Designing a minibinder against a bacterial OsmC family peroxiredoxin

The target is a bacterial OsmC family peroxiredoxin.

Target sequence: MGIKLEYLEDLRFRAYSDENNGYSILLDTSKESGGSGEGMRPMDLILISLAGCSSMDIISILRKKRQNIIDYNVSVAGEKADTHPRAFTKITIIYTIRGKNIEEQAVKRAIELSKDKYCSVWAMLKDTIDIEWSYRIENC

Starting binder sequence: GVSEEEVDEAYDFIADVLEEDRDPSATTLSDLDVEFARAMGANQGFSREVTEAMLERFRRRLRARA

Structure prediction before any mutation:
């Protein structure tokens, strides 16, 4: 399992997965840091990987629990240390599930199963980063 | 083939949740049960063959309860 990173120009790179060669992502830095702002920042990928990995678990579990989901959104924010290299010290993740007759206990259980058992990214991060999570259910 | 140790790992990892919310009298897996096991197996990096062997072990367990 691995990736390949290709230098493009300035601080821009393209990353490919060894297993998904038809798909790539662009890396860049923010305009404030002198980049073009036309790609994901490397620190963004940490947040994306947590949201994505946990969401794959949560969606799979909620489908098995027969939850009628219409829309699924995740908000993730990171707080960095005051000292360099300014690593994340806290991540806050909020899962918003919209659907019909969505059961709160099903949602809570799905997130807990991801957090405690299935999500590899959560397992990698939890000993060095304070991860706070919550959820919102919007039944329609 | 598949390694028995890998099948044991997959079973231990997935079976409890696979059993959760099932009708305790059911002797077969629903399509949703199978879909979950396959998705979770893939997410965890188990080969398709390992995941299918784990599912077959779970099916044998269900048949033995009847």
């Amino acid at each position: 399992m691995g990736i390949k990173l290709e230098y493009l120009e300035d601080l821009r790179f393209r990353a490919y997965s060894d297993e998904n060669n038809g798909y790539s992502i662009l890396l860049d830095t923010s305009k404030e840091s002198g980049g073009s702002g036309e790609g994901m920042r490397p620190m963004d990928l940490i947040l994306i990987s947590l949201a994505g990995c946990s969401s794959m678990d949560i969606i799979s579990i909620l489908r098995k629990k027969r939850q009628n989901i219409i829309d699924y959104n995740v908000s993730v924010a990171g707080e960095k240390a005051d000292t360099h290299p300014r690593a994340f010290t806290k991540i806050t993740i909020i899962y918003t599930i919209r659907g019909k007759n969505i059961e709160e206990q099903a949602v809570k259980r799905a997130i807990e199963l991801s957090k405690d058992k299935y999500c590899s990214v959560w397992a990698m991060l939890k000993d060095t980063i304070d991860i706070e999570w919550s959820y919102r259910i919007e039944n329609c | 083939g598949v390694s028995e140790e890998e099948v044991d790992e997959a079973y231990d990892f997935i079976a409890d949740v696979l059993e959760e919310d099932r009708d305790p009298s059911a002797t077969t897996l629903s399509d949703l049960d199978v879909e979950f096991a396959r998705a979770m197996g893939a997410n965890q990096g188990f080969s398709r063959e390992v995941t299918e062997a784990m599912l077959e072990r779970f099916r044998r367990r269900l048949r033995a309860r009847a």

Every structure and effect described here comes from computational prediction, not from measurement.

Problem 1. Would F36E make the starting binder better?

Solution. Probably not; it looks far worse and is dropped. Phe36, in the binder's second helix, rests against the target's Ser60, Ile61 and Lys64. With glutamate there, no reliable complex is predicted, which suggests that this patch needs a nonpolar partner.

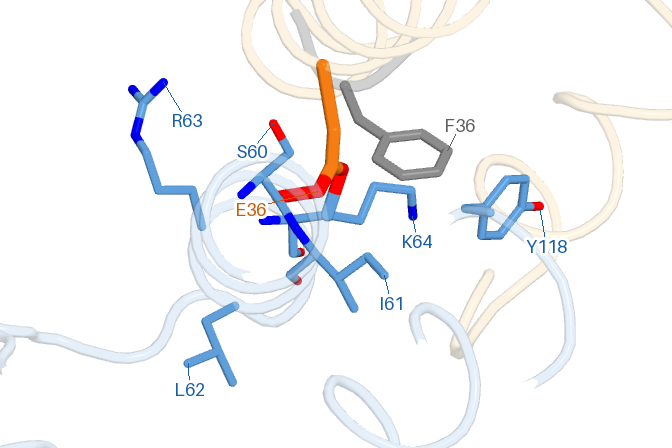
F36E is shown with the old side chain in gray, the new one in orange and target residues, including Ser60, Ile61 and Lys64, in blue. Only one of the repeated predictions is pictured each time, with dashes for its possible hydrogen bonds; some don't hold up in repeat predictions, and the text doesn't count them.

Problem 2. Which tag fits the E20H variant: better, worse or tie?

Solution. Worse, by a wide predicted margin, so Glu20 stays. This binder loop residue forms salt bridges with target Lys65 and Arg109 and a backbone hydrogen bond with target Lys64. The variant finds no convincing placement, perhaps because a mostly neutral histidine cannot complement those positive charges.

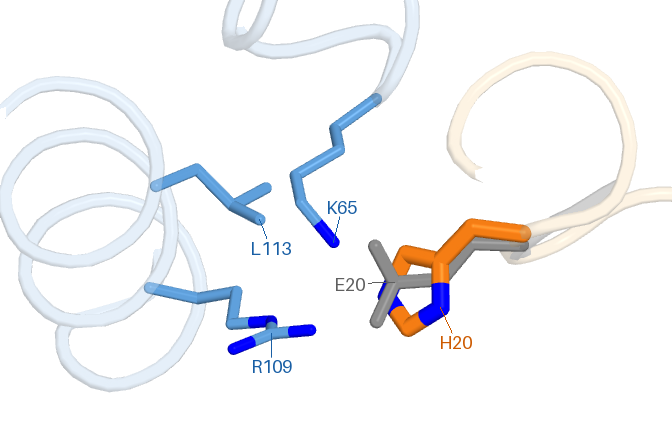
E20H is shown with target Lys65, Arg109 and Leu113.

Problem 3. Is I14Y/L18H/E20Q/E35F affinity-enhancing, affinity-reducing or affinity-neutral?

Solution. Strongly affinity-reducing, in the prediction, and the set is discarded. In the binder's first helix, Ile14 grazes target Tyr118 and Leu18 has a backbone hydrogen bond with target Lys64. Binder Glu20 and Glu35 supply salt bridges, the latter to target Arg63. Removing both acids may explain why no dependable complex emerges, but no single substitution can be blamed.

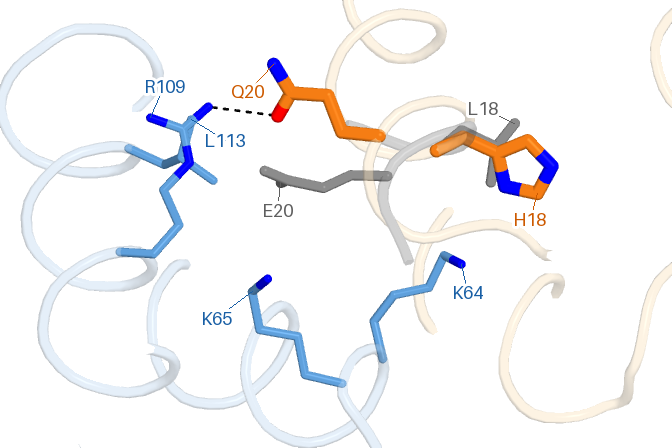
E20Q and L18H are shown with target Lys64, Lys65 and Arg109.

Problem 4. Which direction does the predicted affinity move with L18K?

Solution. Sharply downward, so the starting design stands. Binder Leu18 meets target Lys64 only through a backbone hydrogen bond, which does not explain why the variant cannot be placed reliably. Repulsion between the new lysine and this positively charged surface is one possibility.

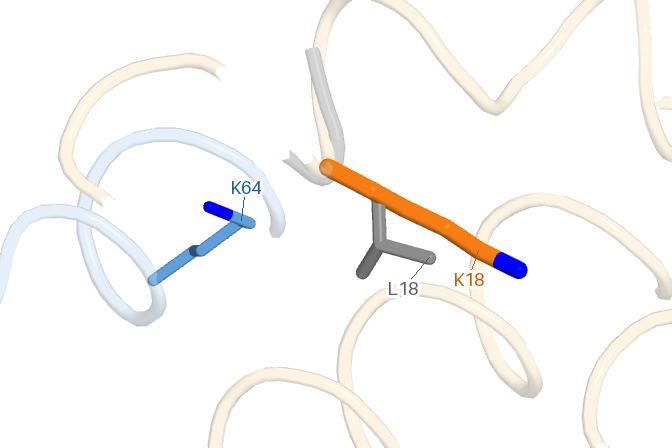
L18K is shown with target Lys64.

Problem 5. Would D12N/L18Y/D21I make the binder better?

Solution. Probably not; it looks much worse and is set aside. Binder Asp12, in the first helix, only brushes target Lys117, while binder Asp21, in the loop, forms a salt bridge with target Lys65. The variant has no trustworthy bound structure. Lost negative charge is a plausible cause, though tyrosine at position 18 may contribute.

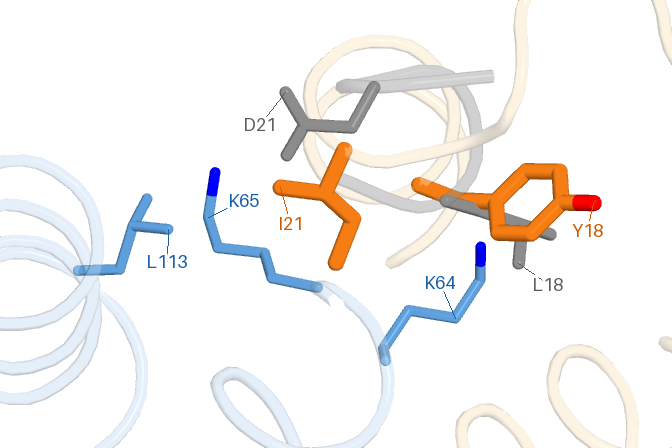
D21I and L18Y are shown with target Lys64, Lys65 and Leu113.

Problem 6. Should L32H be tagged better, worse or tie?

Solution. A predicted tie, so Leu32 remains. This residue in the binder's second helix lies against target Arg66. Histidine keeps that contact and adds a hydrogen bond to the backbone of target Arg63. A new hydrogen bond need not bring a gain, since it often just replaces one made with water.

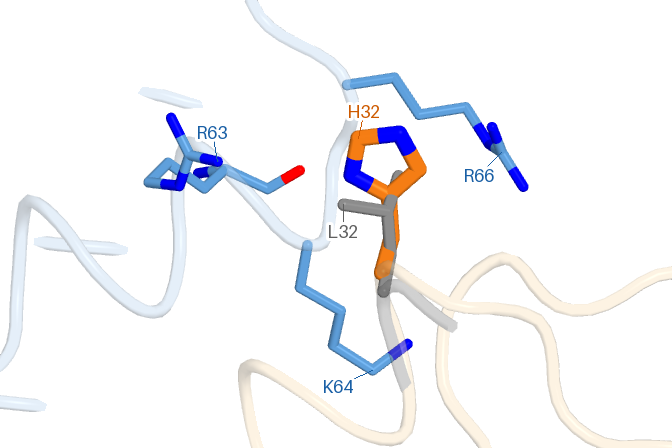
L32H is shown with target Arg63, Lys64 and Arg66.

Problem 7. How would you categorise V17D: affinity-enhancing, affinity-reducing or affinity-neutral?

Solution. Affinity-enhancing, as modelled, making this the best design so far. Val17, in the binder's first helix, touches target Leu113 and Tyr118 and has a backbone hydrogen bond with target Lys64. Aspartate keeps the packing, forms salt bridges with target Arg109 and Lys117, and hydrogen-bonds to Tyr118. These gains appear to outweigh losing the Lys64 bond and a backbone hydrogen bond between binder Phe13 and target Tyr118.

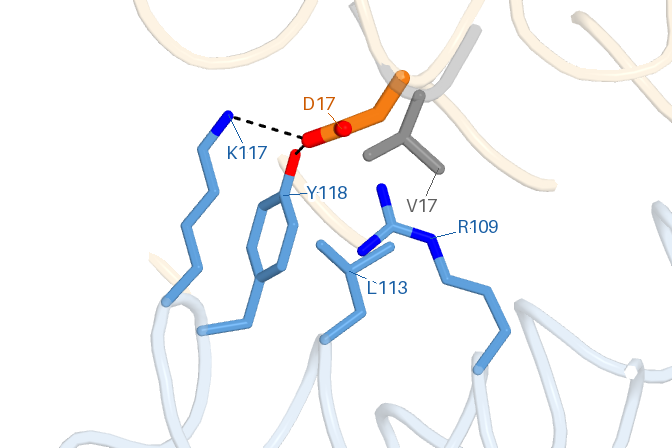
V17D is shown with target Arg109, Leu113, Lys117 and Tyr118.

Problem 8. Which way does the computed affinity move with E20D/T28E/L32Y/N43L?

Solution. Upward, and all four substitutions join V17D. In the binder's second helix, position 43 trades a hydrogen bond to target Asp57 for nonpolar contact with target Met56, while Tyr32 still leans on target Arg66. Binder loop position 28 has no lasting contact before or after. The binder's shorter Asp20 keeps its backbone hydrogen bond but loses both salt bridges, and its Asp17 lets go of target Arg109. The new Met56 contact may compensate, though this round does not isolate it.

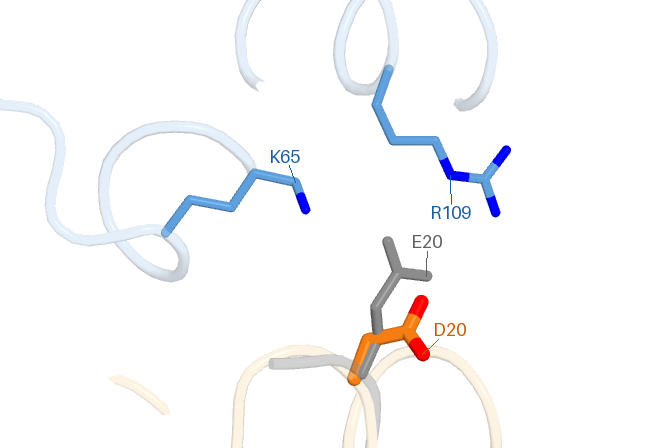
E20D is shown with target Lys65 and Arg109.

Problem 9. Would F13Y/D17Q/L43F/Q44W improve on the best design so far?

Solution. Probably not; it looks far worse and is not kept. Beforehand, binder Phe13 lies against target Lys117 and Tyr118, and Gln44, in the binder's second helix, hydrogen-bonds to that tyrosine's backbone. Afterwards, no credible complex is predicted. Three side chains grow and binder position 17 loses the charge that pairs with Lys117, so crowding and lost attraction are both candidates.

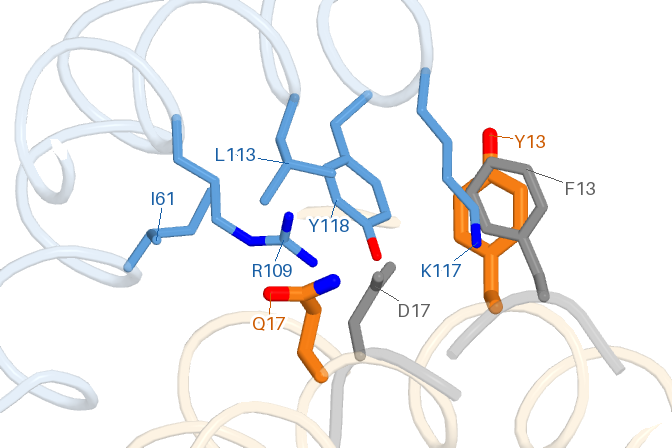
D17Q and F13Y are shown with target Leu113, Lys117 and Tyr118.

Problem 10. Which tag suits D17Q/E35K/Q44M: better, worse or tie?

Solution. Worse, and greatly so in the prediction; nothing carries forward. The binder gives up the acids facing target Lys117 and Arg63, along with the amide that bonds to the backbone of target Tyr118. Its placement becomes uncertain, so repulsion between its new Lys35 and target Arg63 is only a possible contributor.

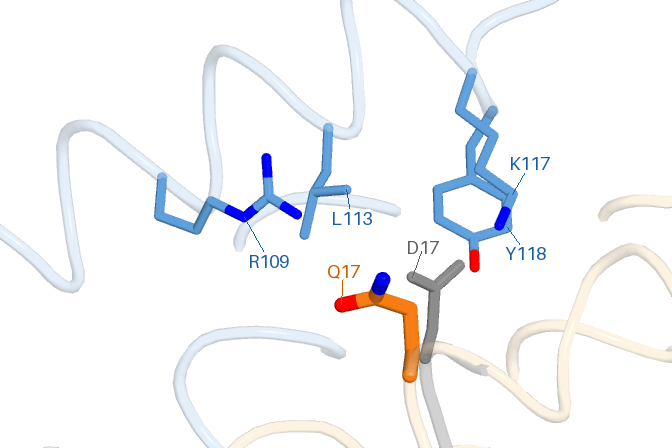
D17Q is shown with target Arg109, Leu113, Lys117 and Tyr118.

Problem 11. Does F13L/I14F/S30D count as affinity-enhancing, affinity-reducing or affinity-neutral?

Solution. Affinity-enhancing, by prediction, and all three substitutions are kept. Binder Leu13 preserves the contacts of Phe13, while Phe14 settles against target Tyr118, which isoleucine hardly reaches. In the binder's loop, Asp30 turns a glancing contact with target Arg66 into a salt bridge. Binder Asp20 also gains a salt bridge with target Lys65, and binder Met40 now touches target Ser60. Packing and charge pairing may both help.

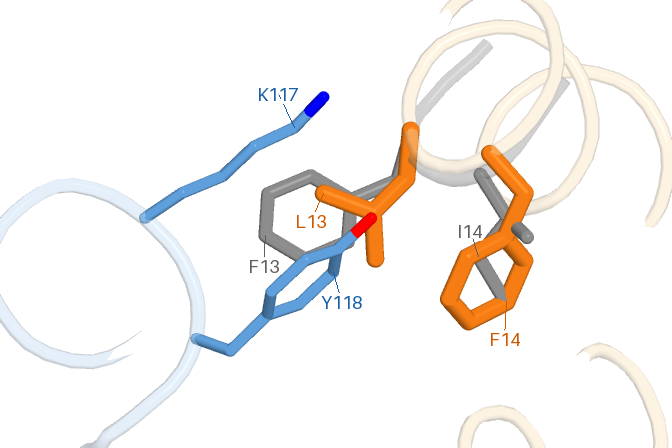
F13L and I14F are shown with target Lys117 and Tyr118.

Problem 12. In which direction does L43S move the expected affinity?

Solution. Downward, so Leu43 stays. The binder's leucine sits against target Met56, whereas serine only skims target Asp57. Binder Asp17 also loses its contact with target Leu113. This lone substitution supports the idea that position 43 benefits from a nonpolar side chain long enough to reach the methionine.

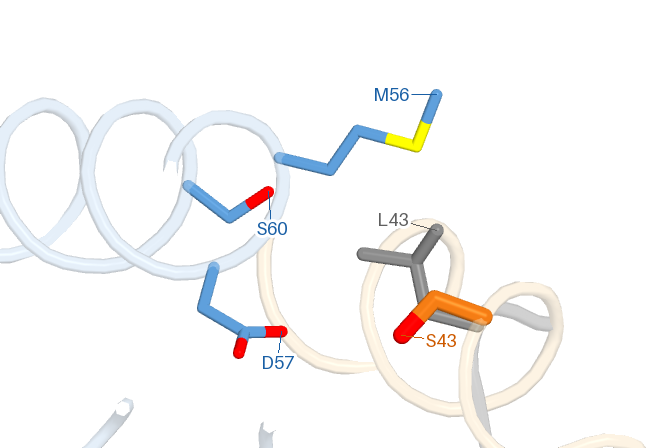
L43S is shown with target Met56, Asp57 and Ser60.

Problem 13. Would F14W/D17E/D20W/D30Q make the binder better?

Solution. Probably not; it looks much worse and is rejected. Binder Trp14 and Glu17 keep their predecessors' contacts, and Glu17 adds a salt bridge with target Arg109. However, binder Trp20 lies against target Lys65 and Arg109 without pairing charges, and binder Gln30 loses hold of target Arg66. The binder's Asp21 also loses its salt bridge, and its Arg22 approaches the like-charged target Lys64. Poorer charge matching along the loop is a likely explanation.

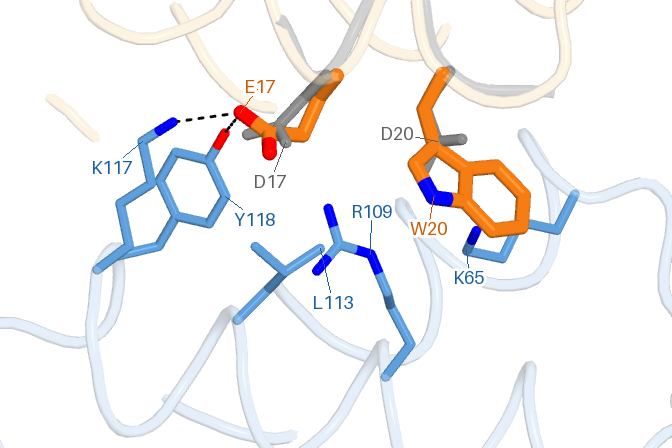
D17E and D20W are shown with target Lys65, Arg109, Lys117 and Tyr118.

Problem 14. Is D17Y/L18E/E35Q/F36W better, worse or a tie?

Solution. Far worse, as computed, and none of it is retained. Binder Tyr17 contacts target Ile61, Lys64, Lys65 and Leu113 but abandons aspartate's links to target Lys117 and Tyr118. Binder Gln35 loses the salt bridge to target Arg63, while binder Glu18 keeps the backbone hydrogen bond. Binder Trp36 stays on Lys64 but exchanges Ile61 for target Ser60. The lost salt bridges may matter most, though the effects cannot be separated.

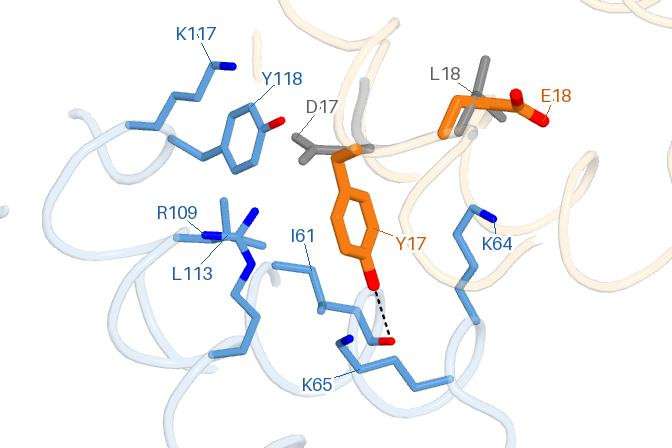
D17Y and L18E are shown with target Ile61, Lys64, Lys117 and Tyr118.

Problem 15. Which category fits D20L: affinity-enhancing, affinity-reducing or affinity-neutral?

Solution. Affinity-reducing, as predicted, so binder Asp20 stays. Leucine retains the backbone hydrogen bond with target Lys64 but cannot form the salt bridge with target Lys65, and binder Asp17 slips off target Leu113. Together with round 2, this suggests that position 20 prefers an acid.

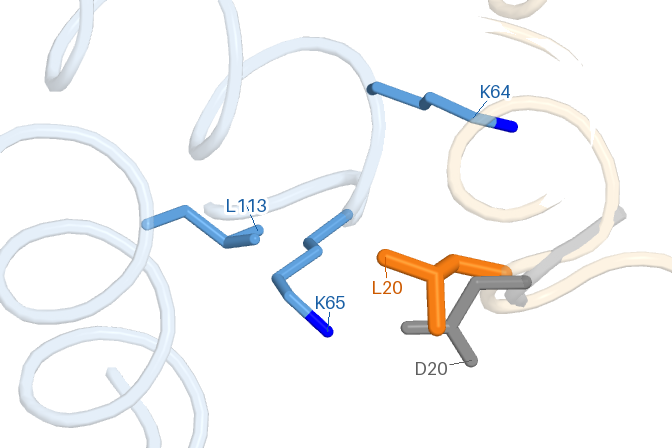
D20L is shown with target Lys64, Lys65 and Leu113.

Problem 16. Where does the modelled affinity go with F14Y/Y32V/F36W?

Solution. Downward, leaving the best design so far unchanged. Binder Tyr14 still meets target Tyr118. Binder Val32 keeps target Arg66 but swaps Arg63 for Lys64, and binder Trp36 again touches target Ser60 instead of Ile61. Binder Asp33 gains a salt bridge with Arg66, but the binder's Asp17, Asp20 and Met40 lose their links to target Leu113, Lys65 and Asp57, respectively. These scattered losses suggest a shifted fit.

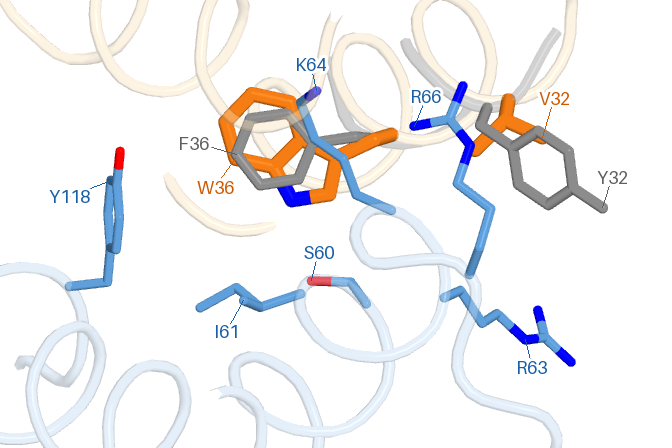
F36W and Y32V are shown with target Ser60, Ile61, Arg63, Lys64 and Arg66.

The best design overall comes from round 11. It carries F13L/I14F/V17D/E20D/T28E/S30D/L32Y/N43L and is predicted to be far better than the start, with a confidently modelled interface.

Final binder sequence: GVSEEEVDEAYDLFADDLEDDRDPSATELDDYDVEFARAMGALQGFSREVTEAMLERFRRRLRARA

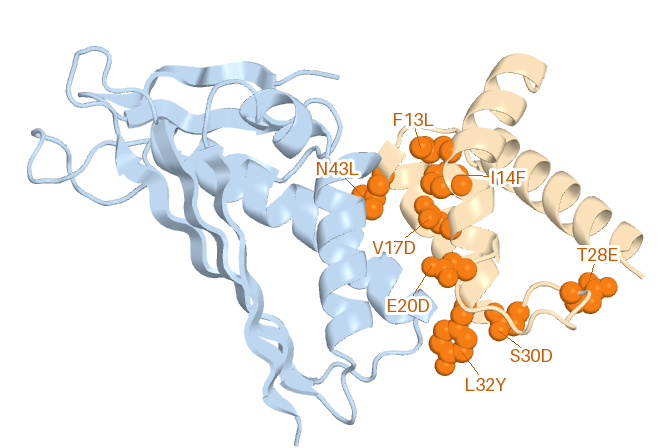
The final complex is shown with the target in pale blue, the binder in pale orange and the side chains that differ from the start as orange spheres.

The predictions favor a binder that meets this target's lysines and arginines with acids. Binder Asp17, which pairs with target Lys117 and hydrogen-bonds to target Tyr118, is the one gain traced to a single substitution. The binder's Asp20 and Asp21 face target Lys65, while its Asp30, Asp33 and Glu35 pair with target Arg66, Lys64 and Arg63, respectively.

They also favor nonpolar side chains among those charges, notably binder Phe36 against target Ile61 and Lys64, and binder Leu43 against target Met56. The binder's Leu13, Phe14, Met40 and hydrogen-bonding Gln44 gather around target Tyr118, although their individual contributions are untested.

The changes to avoid, on these predictions, are removing the acid at binder position 20, or placing lysine at 18, glutamate at 36 or serine at 43. Tryptophan at 36 and loss of the acid at 17 or 35 also look unfavorable, but that evidence comes mostly from combined substitutions.